# Replacements in an antibody Fv against ribosomal protein bS16

The target is the bacterial small ribosomal subunit protein bS16.

Target sequence: MTVIRLTRMGRNKKPFYRIVVTDSRKRRDSGWIESIGYFNPVVEPKVLKIDEERYNYWLSVGAKPSEKVKKLASK

Starting heavy (HC) and light (LC) chains, each numbered sequentially: VH: EVQLVQSGAEVKKPGSSVKVSCKASGYTLTGYAVHWVRQAPGQSLEWIGYIFPRANIKDYNQKFKNRATLTVDNPTNTAYMELSSLRSEDTAFYYCVNQGGELYYWGQGTLVTVSS VL: DIQLTQSPSTLSASVGDRVTITCRASESNIFGVFLDVTWFQQKPGKAPKLLMYATDNLASGVPSRFSGSGSGTEFTLTISSLQPDDFATYYCQQEFFQKWSFGQGTKVEVK

Backbone model:
Amino acid sequence: MTVIRLTRMGRNKKPFYRIVVTDSRKRRDSGWIESIGYFNPVVEPKVLKIDEERYNYWLSVGAKPSEKVKKLASK
Amino acid sequence: EVQLVQSGAEVKKPGSSVKVSCKASGYTLTGYAVHWVRQAPGQSLEWIGYIFPRANIKDYNQKFKNRATLTVDNPTNTAYMELSSLRSEDTAFYYCVNQGGELYYWGQGTLVTVSS
Amino acid sequence: DIQLTQSPSTLSASVGDRVTITCRASESNIFGVFLDVTWFQQKPGKAPKLLMYATDNLASGVPSRFSGSGSGTEFTLTISSLQPDDFATYYCQQEFFQKWSFGQGTKVEVK
């Protein structure tokens, strides 16, 4: 099953994220299929960048966004 | 498990075109982005562009946008990079690179020589 | 676009030396997206090999004498004790929305 979720970029010092398309059965060390966005919650205002064309494509082929991704994308 | 095997070396004349192949084995190519990178002898790496076969999407370094064409043939599990209007400056090793997340798998490279 | 500049361009060293290679980015972020770098090792006549990802993570099978660090505009690759197998050219790379850029390379050669 293809999912869309956040994954942490960099180290533990700052929560900073990619929004990625991946296979839900894949181990986290096998990476992602496509990186389609970024979320930086540690700056003000918070930065959210989503490639909406890529996001909508993946939805159209049945990818399942996580609850966090759904919430971010609806803003 | 991922193995990328590229076509053999080519010698071309200025003004002609070249098409380099990159065949994947061990998995289906269309599920991952394929990047192309070149390296002139003794020079640094230069990104050409990528194709994402599953989504039939591609993008190019602006430098190559009018001369490079990236394609994938699903039945043969093979990616192609075509470069037209060749010049001597296009003499380089051409690599296909499969990116899965933050992991990178490189083909062996194809030398393209452009000379009179 | 982010420009990556490596220093030094060429480094002469002996086996056992501590080697540090620097990759400097022209900007610390792209629209609030913090920069990470990837490091590749390349030997003559061969394709580049993944060495480090996400600035400080070793790729599978890479010896622990390699380490990476950095943030903002400055990133480093360090070899704690240079081995004969480590004479090669090293490239930093960054990616933003599938677009790539590379540093110009640092050649590590025998003194």

All structures and binding effects here are model predictions, not experimental findings.

## HC leucine 103 to alanine, LC phenylalanine 97 to tyrosine

HC Leu103 makes no steady contact. LC Phe97, in CDR-L3, packs against target Ile36, Gly37, Tyr38, Lys49 and Asp51, and its backbone hydrogen-bonds to Tyr38. Predicted binding is greatly reduced, and no reliable pose emerges. The added hydroxyl may fit this site poorly, although either replacement could be responsible.

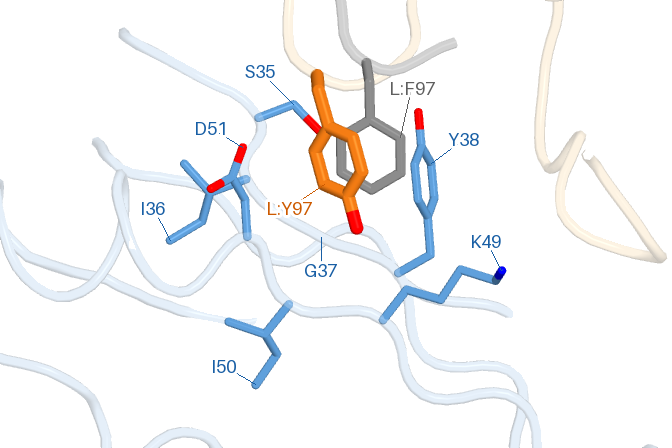
LC Phe97 to Tyr near target Ile36, Tyr38 and Lys49, with the old side chain gray, the new orange and the target blue. In every panel, a dashed line is a polar contact in that particular model; the text goes by what most predictions agree on, which may be fewer bonds.

## LC phenylalanine 34 to histidine, LC phenylalanine 97 to tyrosine

LC Phe34, in CDR-L1, rests on target Phe16 and Asn40, while LC Phe97 lies against the Ile36–Tyr38 strand. The calculation disfavors this candidate and cannot place it confidently. Both replacements make a hydrophobic ring more polar, which may raise the cost of burial.

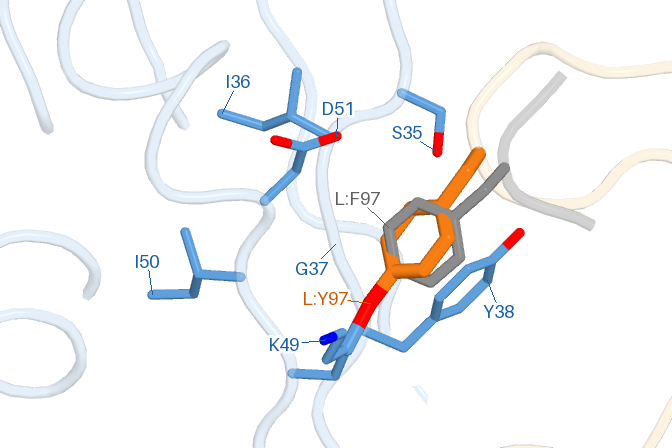
LC Phe97 to Tyr near target Ile36, Tyr38 and Asp51.

## LC aspartate 56 to serine, LC phenylalanine 97 to isoleucine

LC Asp56, in CDR-L2, only grazes target Arg11, whereas LC Phe97 packs broadly around target Tyr38. The modelled interaction gets much weaker, leaving the pose uncertain. Branched isoleucine may be unable to substitute for a flat ring, though its effect is not isolated.

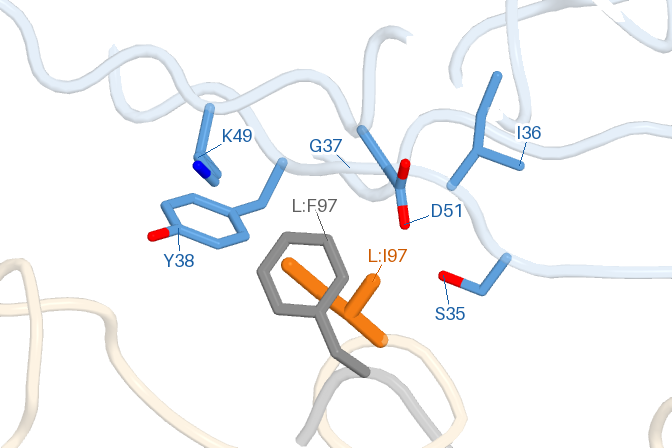
LC Phe97 to Ile near target Ile36, Gly37 and Tyr38.

## HC glutamate 102 to tyrosine

HC Glu102, in CDR-H3, packs against target Trp32. The replacement is predicted to stabilize the complex and enters the baseline. Tyrosine keeps the same partner, and an aromatic ring probably suits the indole better than a carboxylate that prefers water.

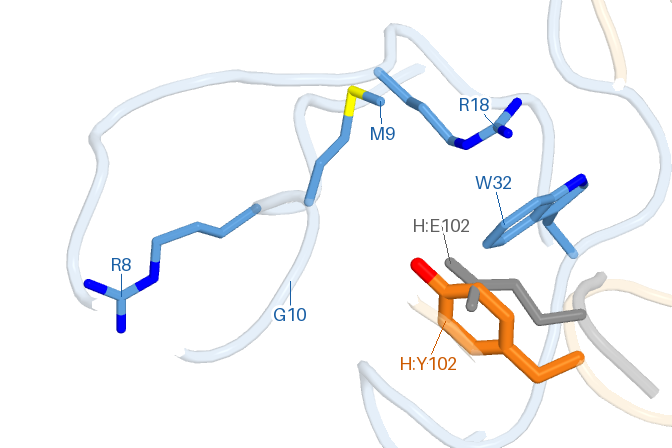
HC Glu102 to Tyr near target Met9, Arg18 and Trp32.

## LC phenylalanine 96 to threonine

LC Phe96, in CDR-L3, leans on target Tyr38. Predicted binding is reduced. Threonine hardly reaches Tyr38, and LC Phe34 loses target Asn40. A short, polar side chain likely offers too little surface for the target's ring.

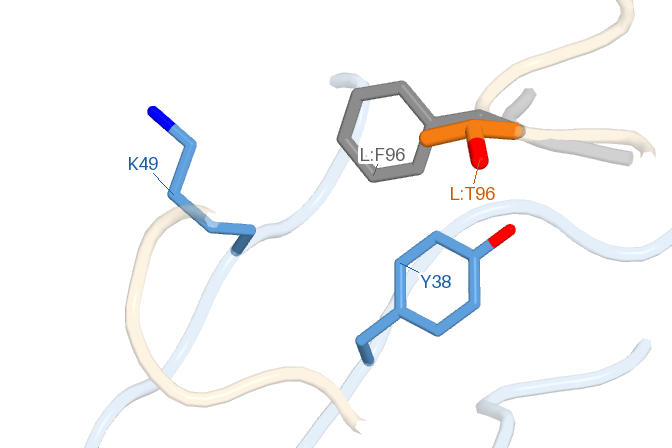
LC Phe96 to Thr near target Tyr38 and Lys49.

## HC alanine 55 to valine

HC Ala55, in CDR-H2, meets a target helix, packing on Trp58 and hydrogen-bonding through its backbone to Arg54. The replacement is computed to be unfavorable. Valine trades both contacts for packing on target Tyr57, suggesting that extra bulk shifts the loop.

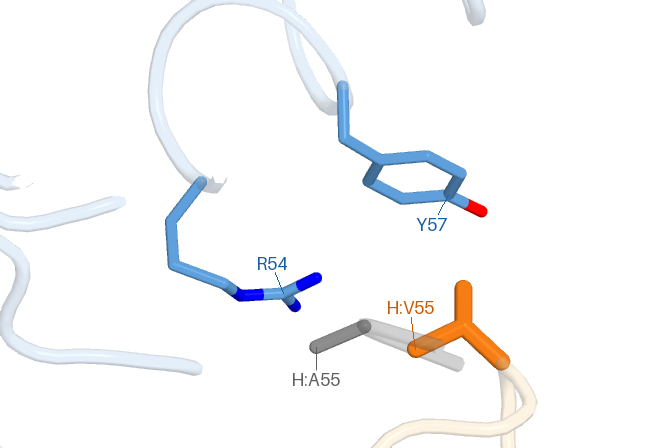
HC Ala55 to Val near target Arg54 and Tyr57, with the old binder laid onto the new pose.

## HC tyrosine 102 to isoleucine

HC Tyr102 sits against target Trp32. With isoleucine, the modelled interaction gets weaker. The new residue leaves Trp32 and merely brushes target Ser30 and Gly31, although LC Val33 gains target Phe16. Hydrophobicity alone seems insufficient without the ring's shape and reach.

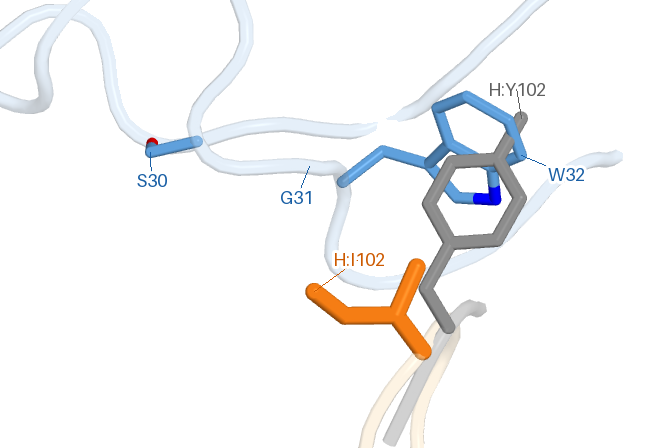
HC Tyr102 to Ile near target Ser30, Gly31 and Trp32, with the old binder laid onto the new pose.

## HC glycine 101 to serine, HC tyrosine 102 to arginine, LC phenylalanine 97 to isoleucine, LC glutamine 98 to leucine

HC Gly101 shares a backbone hydrogen bond with target Trp32, where HC Tyr102 packs. LC Phe97 covers target Ile36–Tyr38, and LC Gln98 skims Glu34 and Ser35. The calculation strongly disfavors the set and finds no dependable pose. Disturbing both CDR3 loops at once may remove too much support.

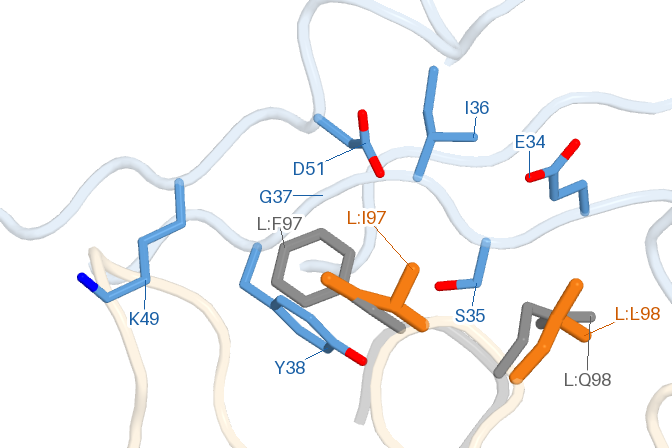
LC Phe97 to Ile and Gln98 to Leu near target Glu34–Tyr38, laid onto the earlier pose.

## HC isoleucine 57 to tyrosine, LC glycine 32 to alanine, LC valine 33 to leucine, LC glutamine 98 to asparagine

HC Ile57 packs on target Arg54. LC Gly32 hydrogen-bonds through its backbone to target Asn40, LC Val33 touches Tyr38 and Lys49, and LC Gln98 lightly meets Glu34 and Ser35. Predicted binding is essentially unchanged, so the baseline stays. HC Tyr57 keeps Arg54 and LC Asn98 hydrogen-bonds to Ser35's backbone, but both new CDR-L1 residues disengage. Gains and losses may cancel.

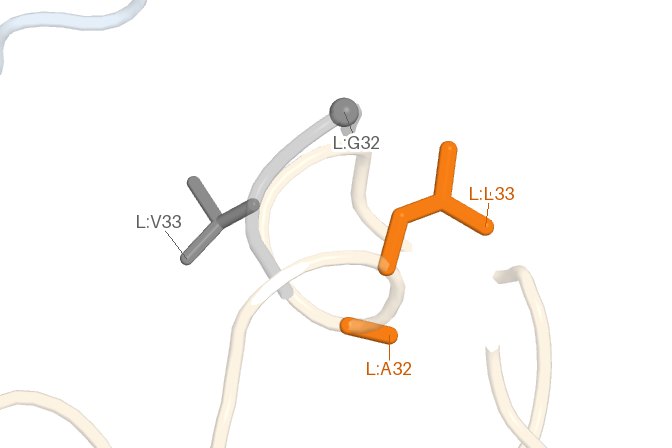
LC Val33 to Leu and Gly32 to Ala, with the old binder laid onto the new pose and no target residue close enough to draw.

## LC valine 33 to isoleucine, LC aspartate 36 to glutamate

In CDR-L1, Val33 contacts target Tyr38 and Lys49, and Asp36 contacts target Met9. The modelled interaction gets stronger, and both replacements are kept. LC Ile33 retains only Tyr38. LC Glu36 keeps Met9, adding a hydrogen bond to target Gly10's backbone and a salt bridge with target Arg18. Glutamate's longer reach is a plausible, though unisolated, explanation.

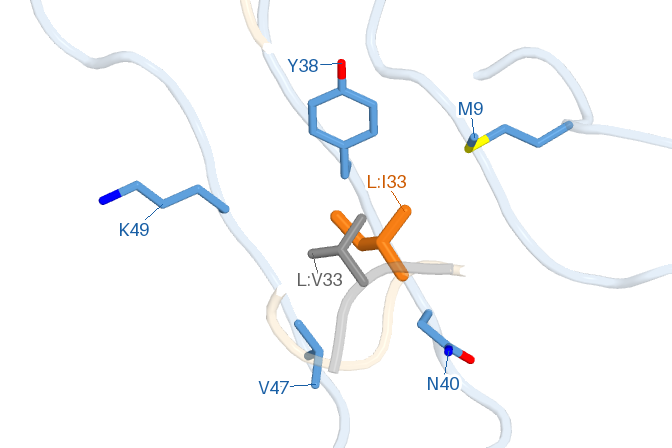
LC Val33 to Ile near target Tyr38, Val47 and Lys49.

## HC alanine 55 to leucine

HC Ala55 has its backbone hydrogen bond to target Arg54 and packs on Trp58. Leucine is predicted to destabilize the complex. It touches target Tyr57 and Trp58 but loses that bond, and neighboring HC Arg54 loses one to target Thr2. As with valine, space appears limited.

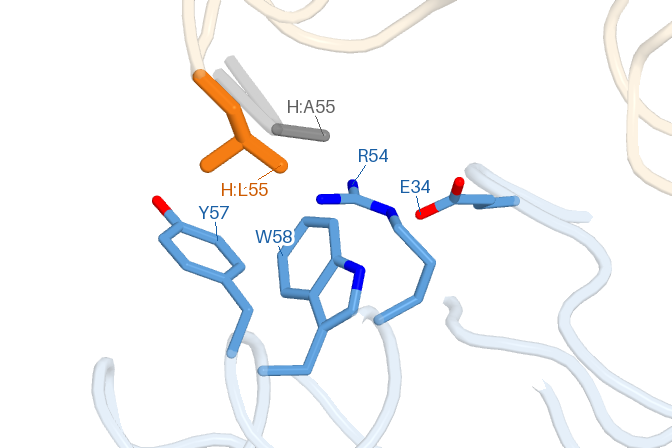
HC Ala55 to Leu near target Arg54, Tyr57 and Trp58.

## HC leucine 29 to serine, HC isoleucine 57 to tyrosine, LC phenylalanine 96 to tryptophan, LC glutamine 98 to asparagine

HC Leu29 has no steady partner. HC Ile57 meets target Arg54, LC Phe96 meets Tyr38, and LC Gln98 grazes Glu34. Predicted binding is improved, making this candidate the baseline. HC Ser29 stays disengaged, HC Tyr57 and LC Trp96 keep their partners, and LC Asn98 hydrogen-bonds to target Ser35's backbone. Larger rings and the new bond may all contribute.

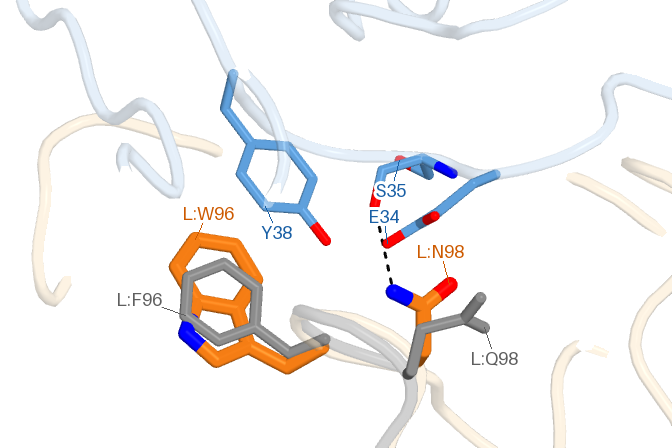
LC Gln98 to Asn and Phe96 to Trp near target Glu34, Ser35 and Tyr38.

## HC alanine 55 to valine, HC leucine 103 to glutamate

HC Ala55 now packs on target Tyr57, and HC Leu103 on target Ser30. The pair is computed to be unfavorable. HC Val55 adds target Trp58, but HC Glu103 makes no steady contact and LC Phe31 loses target Lys49. Crowding at HC 55 and lost packing at HC 103 could both matter.

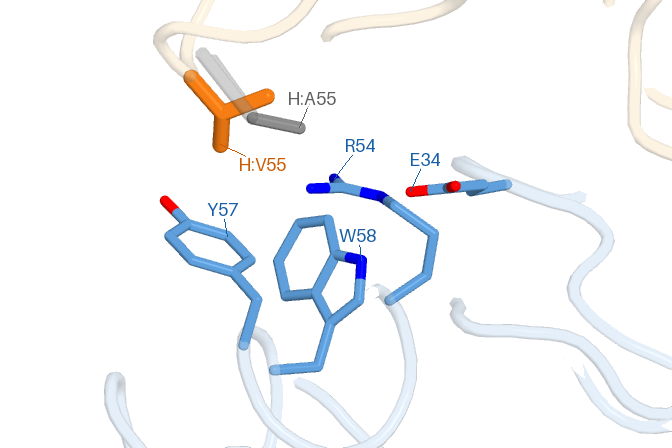
HC Ala55 to Val near target Tyr57 and Trp58.

## HC asparagine 56 to tryptophan, HC tyrosine 57 to aspartate

In CDR-H2, Asn56 has no steady partner, while Tyr57 lies against target Arg54. The calculation disfavors this candidate. HC Trp56 finds no partner either, and HC Asp57 sits beside target Glu34, where like charges probably repel. Contacts shift elsewhere too, with HC Tyr102 losing target Trp32.

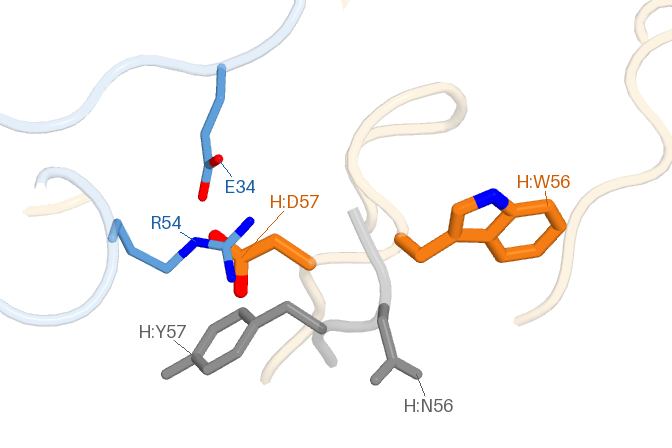
HC Tyr57 to Asp and Asn56 to Trp near target Glu34 and Arg54.

## HC tyrosine 32 to arginine, HC glycine 101 to leucine, LC phenylalanine 34 to leucine, LC glutamate 95 to aspartate

HC Tyr32 hydrogen-bonds to target Lys26 and packs on Trp32, which HC Gly101 brushes. LC Phe34 contacts target Phe16, and LC Glu95 forms a salt bridge with Arg18. Predicted binding is sharply reduced, with no trustworthy pose. Lost rings, added bulk and a shortened acid are all possible causes.

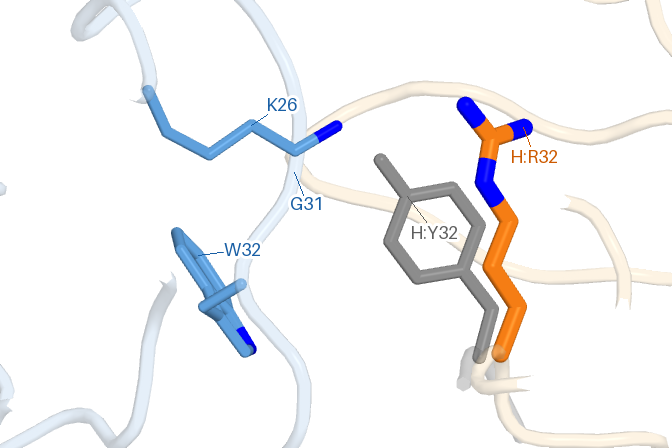
HC Tyr32 to Arg near target Lys26, Gly31 and Trp32, laid onto the earlier pose.

## HC alanine 33 to glutamine, HC phenylalanine 52 to leucine

HC Ala33, in CDR-H1, scarcely reaches target Ile33, and HC Phe52 packs on target Glu34. The pair is favored by the calculation and joins the baseline. HC Gln33 hydrogen-bonds to Ile33's backbone, while HC Leu52 keeps Glu34. The new bond may outweigh packing lost by LC Phe31 and LC Ile33.

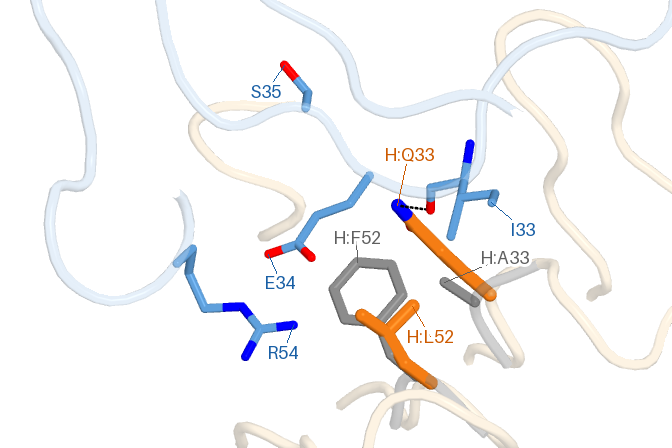
HC Phe52 to Leu and Ala33 to Gln near target Ile33 and Glu34.

## HC tyrosine 27 to aspartate, HC glycine 100 to glutamine, LC alanine 54 to tyrosine, LC phenylalanine 97 to leucine

HC Tyr27 and LC Ala54 lack steady contacts. HC Gly100 skims target Ser30–Trp32, and LC Phe97 spans Ile36–Tyr38, Lys49 and Asp51. The modelled interaction gets weaker. LC Tyr54 gains target Met9 and Gly10, but LC Leu97 keeps only Ile36 and Tyr38. HC Tyr102 loses target Trp32, and LC Glu36 switches from target Arg18 to Arg11. Reduced aromatic packing may dominate.

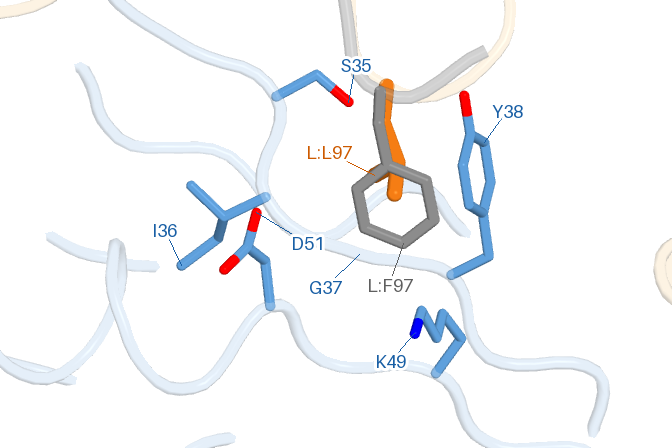
LC Phe97 to Leu near target Ile36, Tyr38, Lys49 and Asp51.

## HC glycine 31 to tyrosine, HC glycine 100 to lysine

HC Gly31 grazes target Ile33, and HC Gly100 grazes target Ser30–Trp32. The calculation is roughly indifferent, and neither replacement is kept. HC Tyr31 remains peripheral, while HC Lys100 packs on Ser30. HC Leu52 and LC Phe31 also gain packing, so the contacts do not explain the tie.

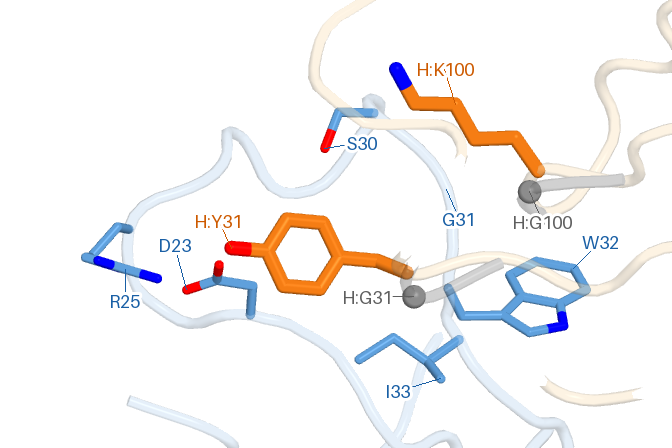
HC Gly100 to Lys and Gly31 to Tyr near target Ser30, Trp32 and Ile33.

## The final design and the target's preferences

The best candidate is the one that introduces HC Gln33 and Leu52. It also carries HC Ser29, Tyr57 and Tyr102, and LC Ile33, Glu36, Trp96 and Asn98. Its modelled pose is confident, and predicted binding is greatly improved over the start.

Final sequences: VH: EVQLVQSGAEVKKPGSSVKVSCKASGYTSTGYQVHWVRQAPGQSLEWIGYILPRANYKDYNQKFKNRATLTVDNPTNTAYMELSSLRSEDTAFYYCVNQGGYLYYWGQGTLVTVSS VL: DIQLTQSPSTLSASVGDRVTITCRASESNIFGIFLEVTWFQQKPGKAPKLLMYATDNLASGVPSRFSGSGSGTEFTLTISSLQPDDFATYYCQQEWFNKWSFGQGTKVEVK

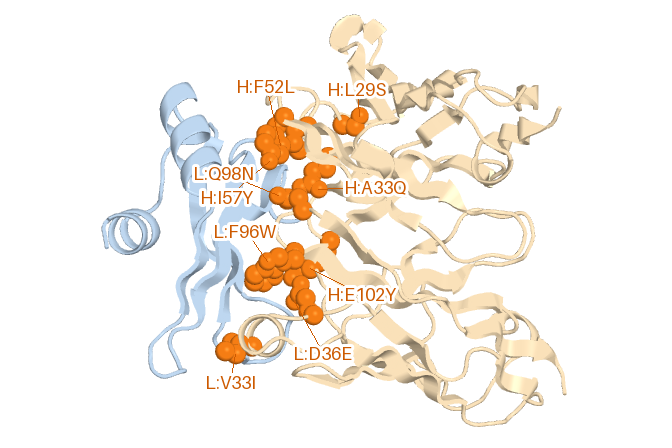
The final complex, target pale blue and binder pale orange, with side chains that differ from the start as orange spheres.

The predictions favor aromatic side chains on the target's rings: HC Tyr32 and Tyr102 on Trp32, LC Trp96 and Phe97 on Tyr38, and LC Phe34 on Phe16 and Tyr38. They also favor glutamates at LC 36 and 95 facing target Arg18, and amides at HC 33 and LC 98 that hydrogen-bond to the target's backbone, though these are never tested singly. At the target helix, they favor a small alanine at HC 55, with HC Tyr57 against target Arg54.

The calculations argue against bulk at HC 55, an acid near target Glu34, and exchanging the rings at HC 102 or LC 96 for smaller side chains. Every candidate that replaces LC Phe97 has reduced predicted binding, always alongside other changes, so keeping that ring is the safer choice.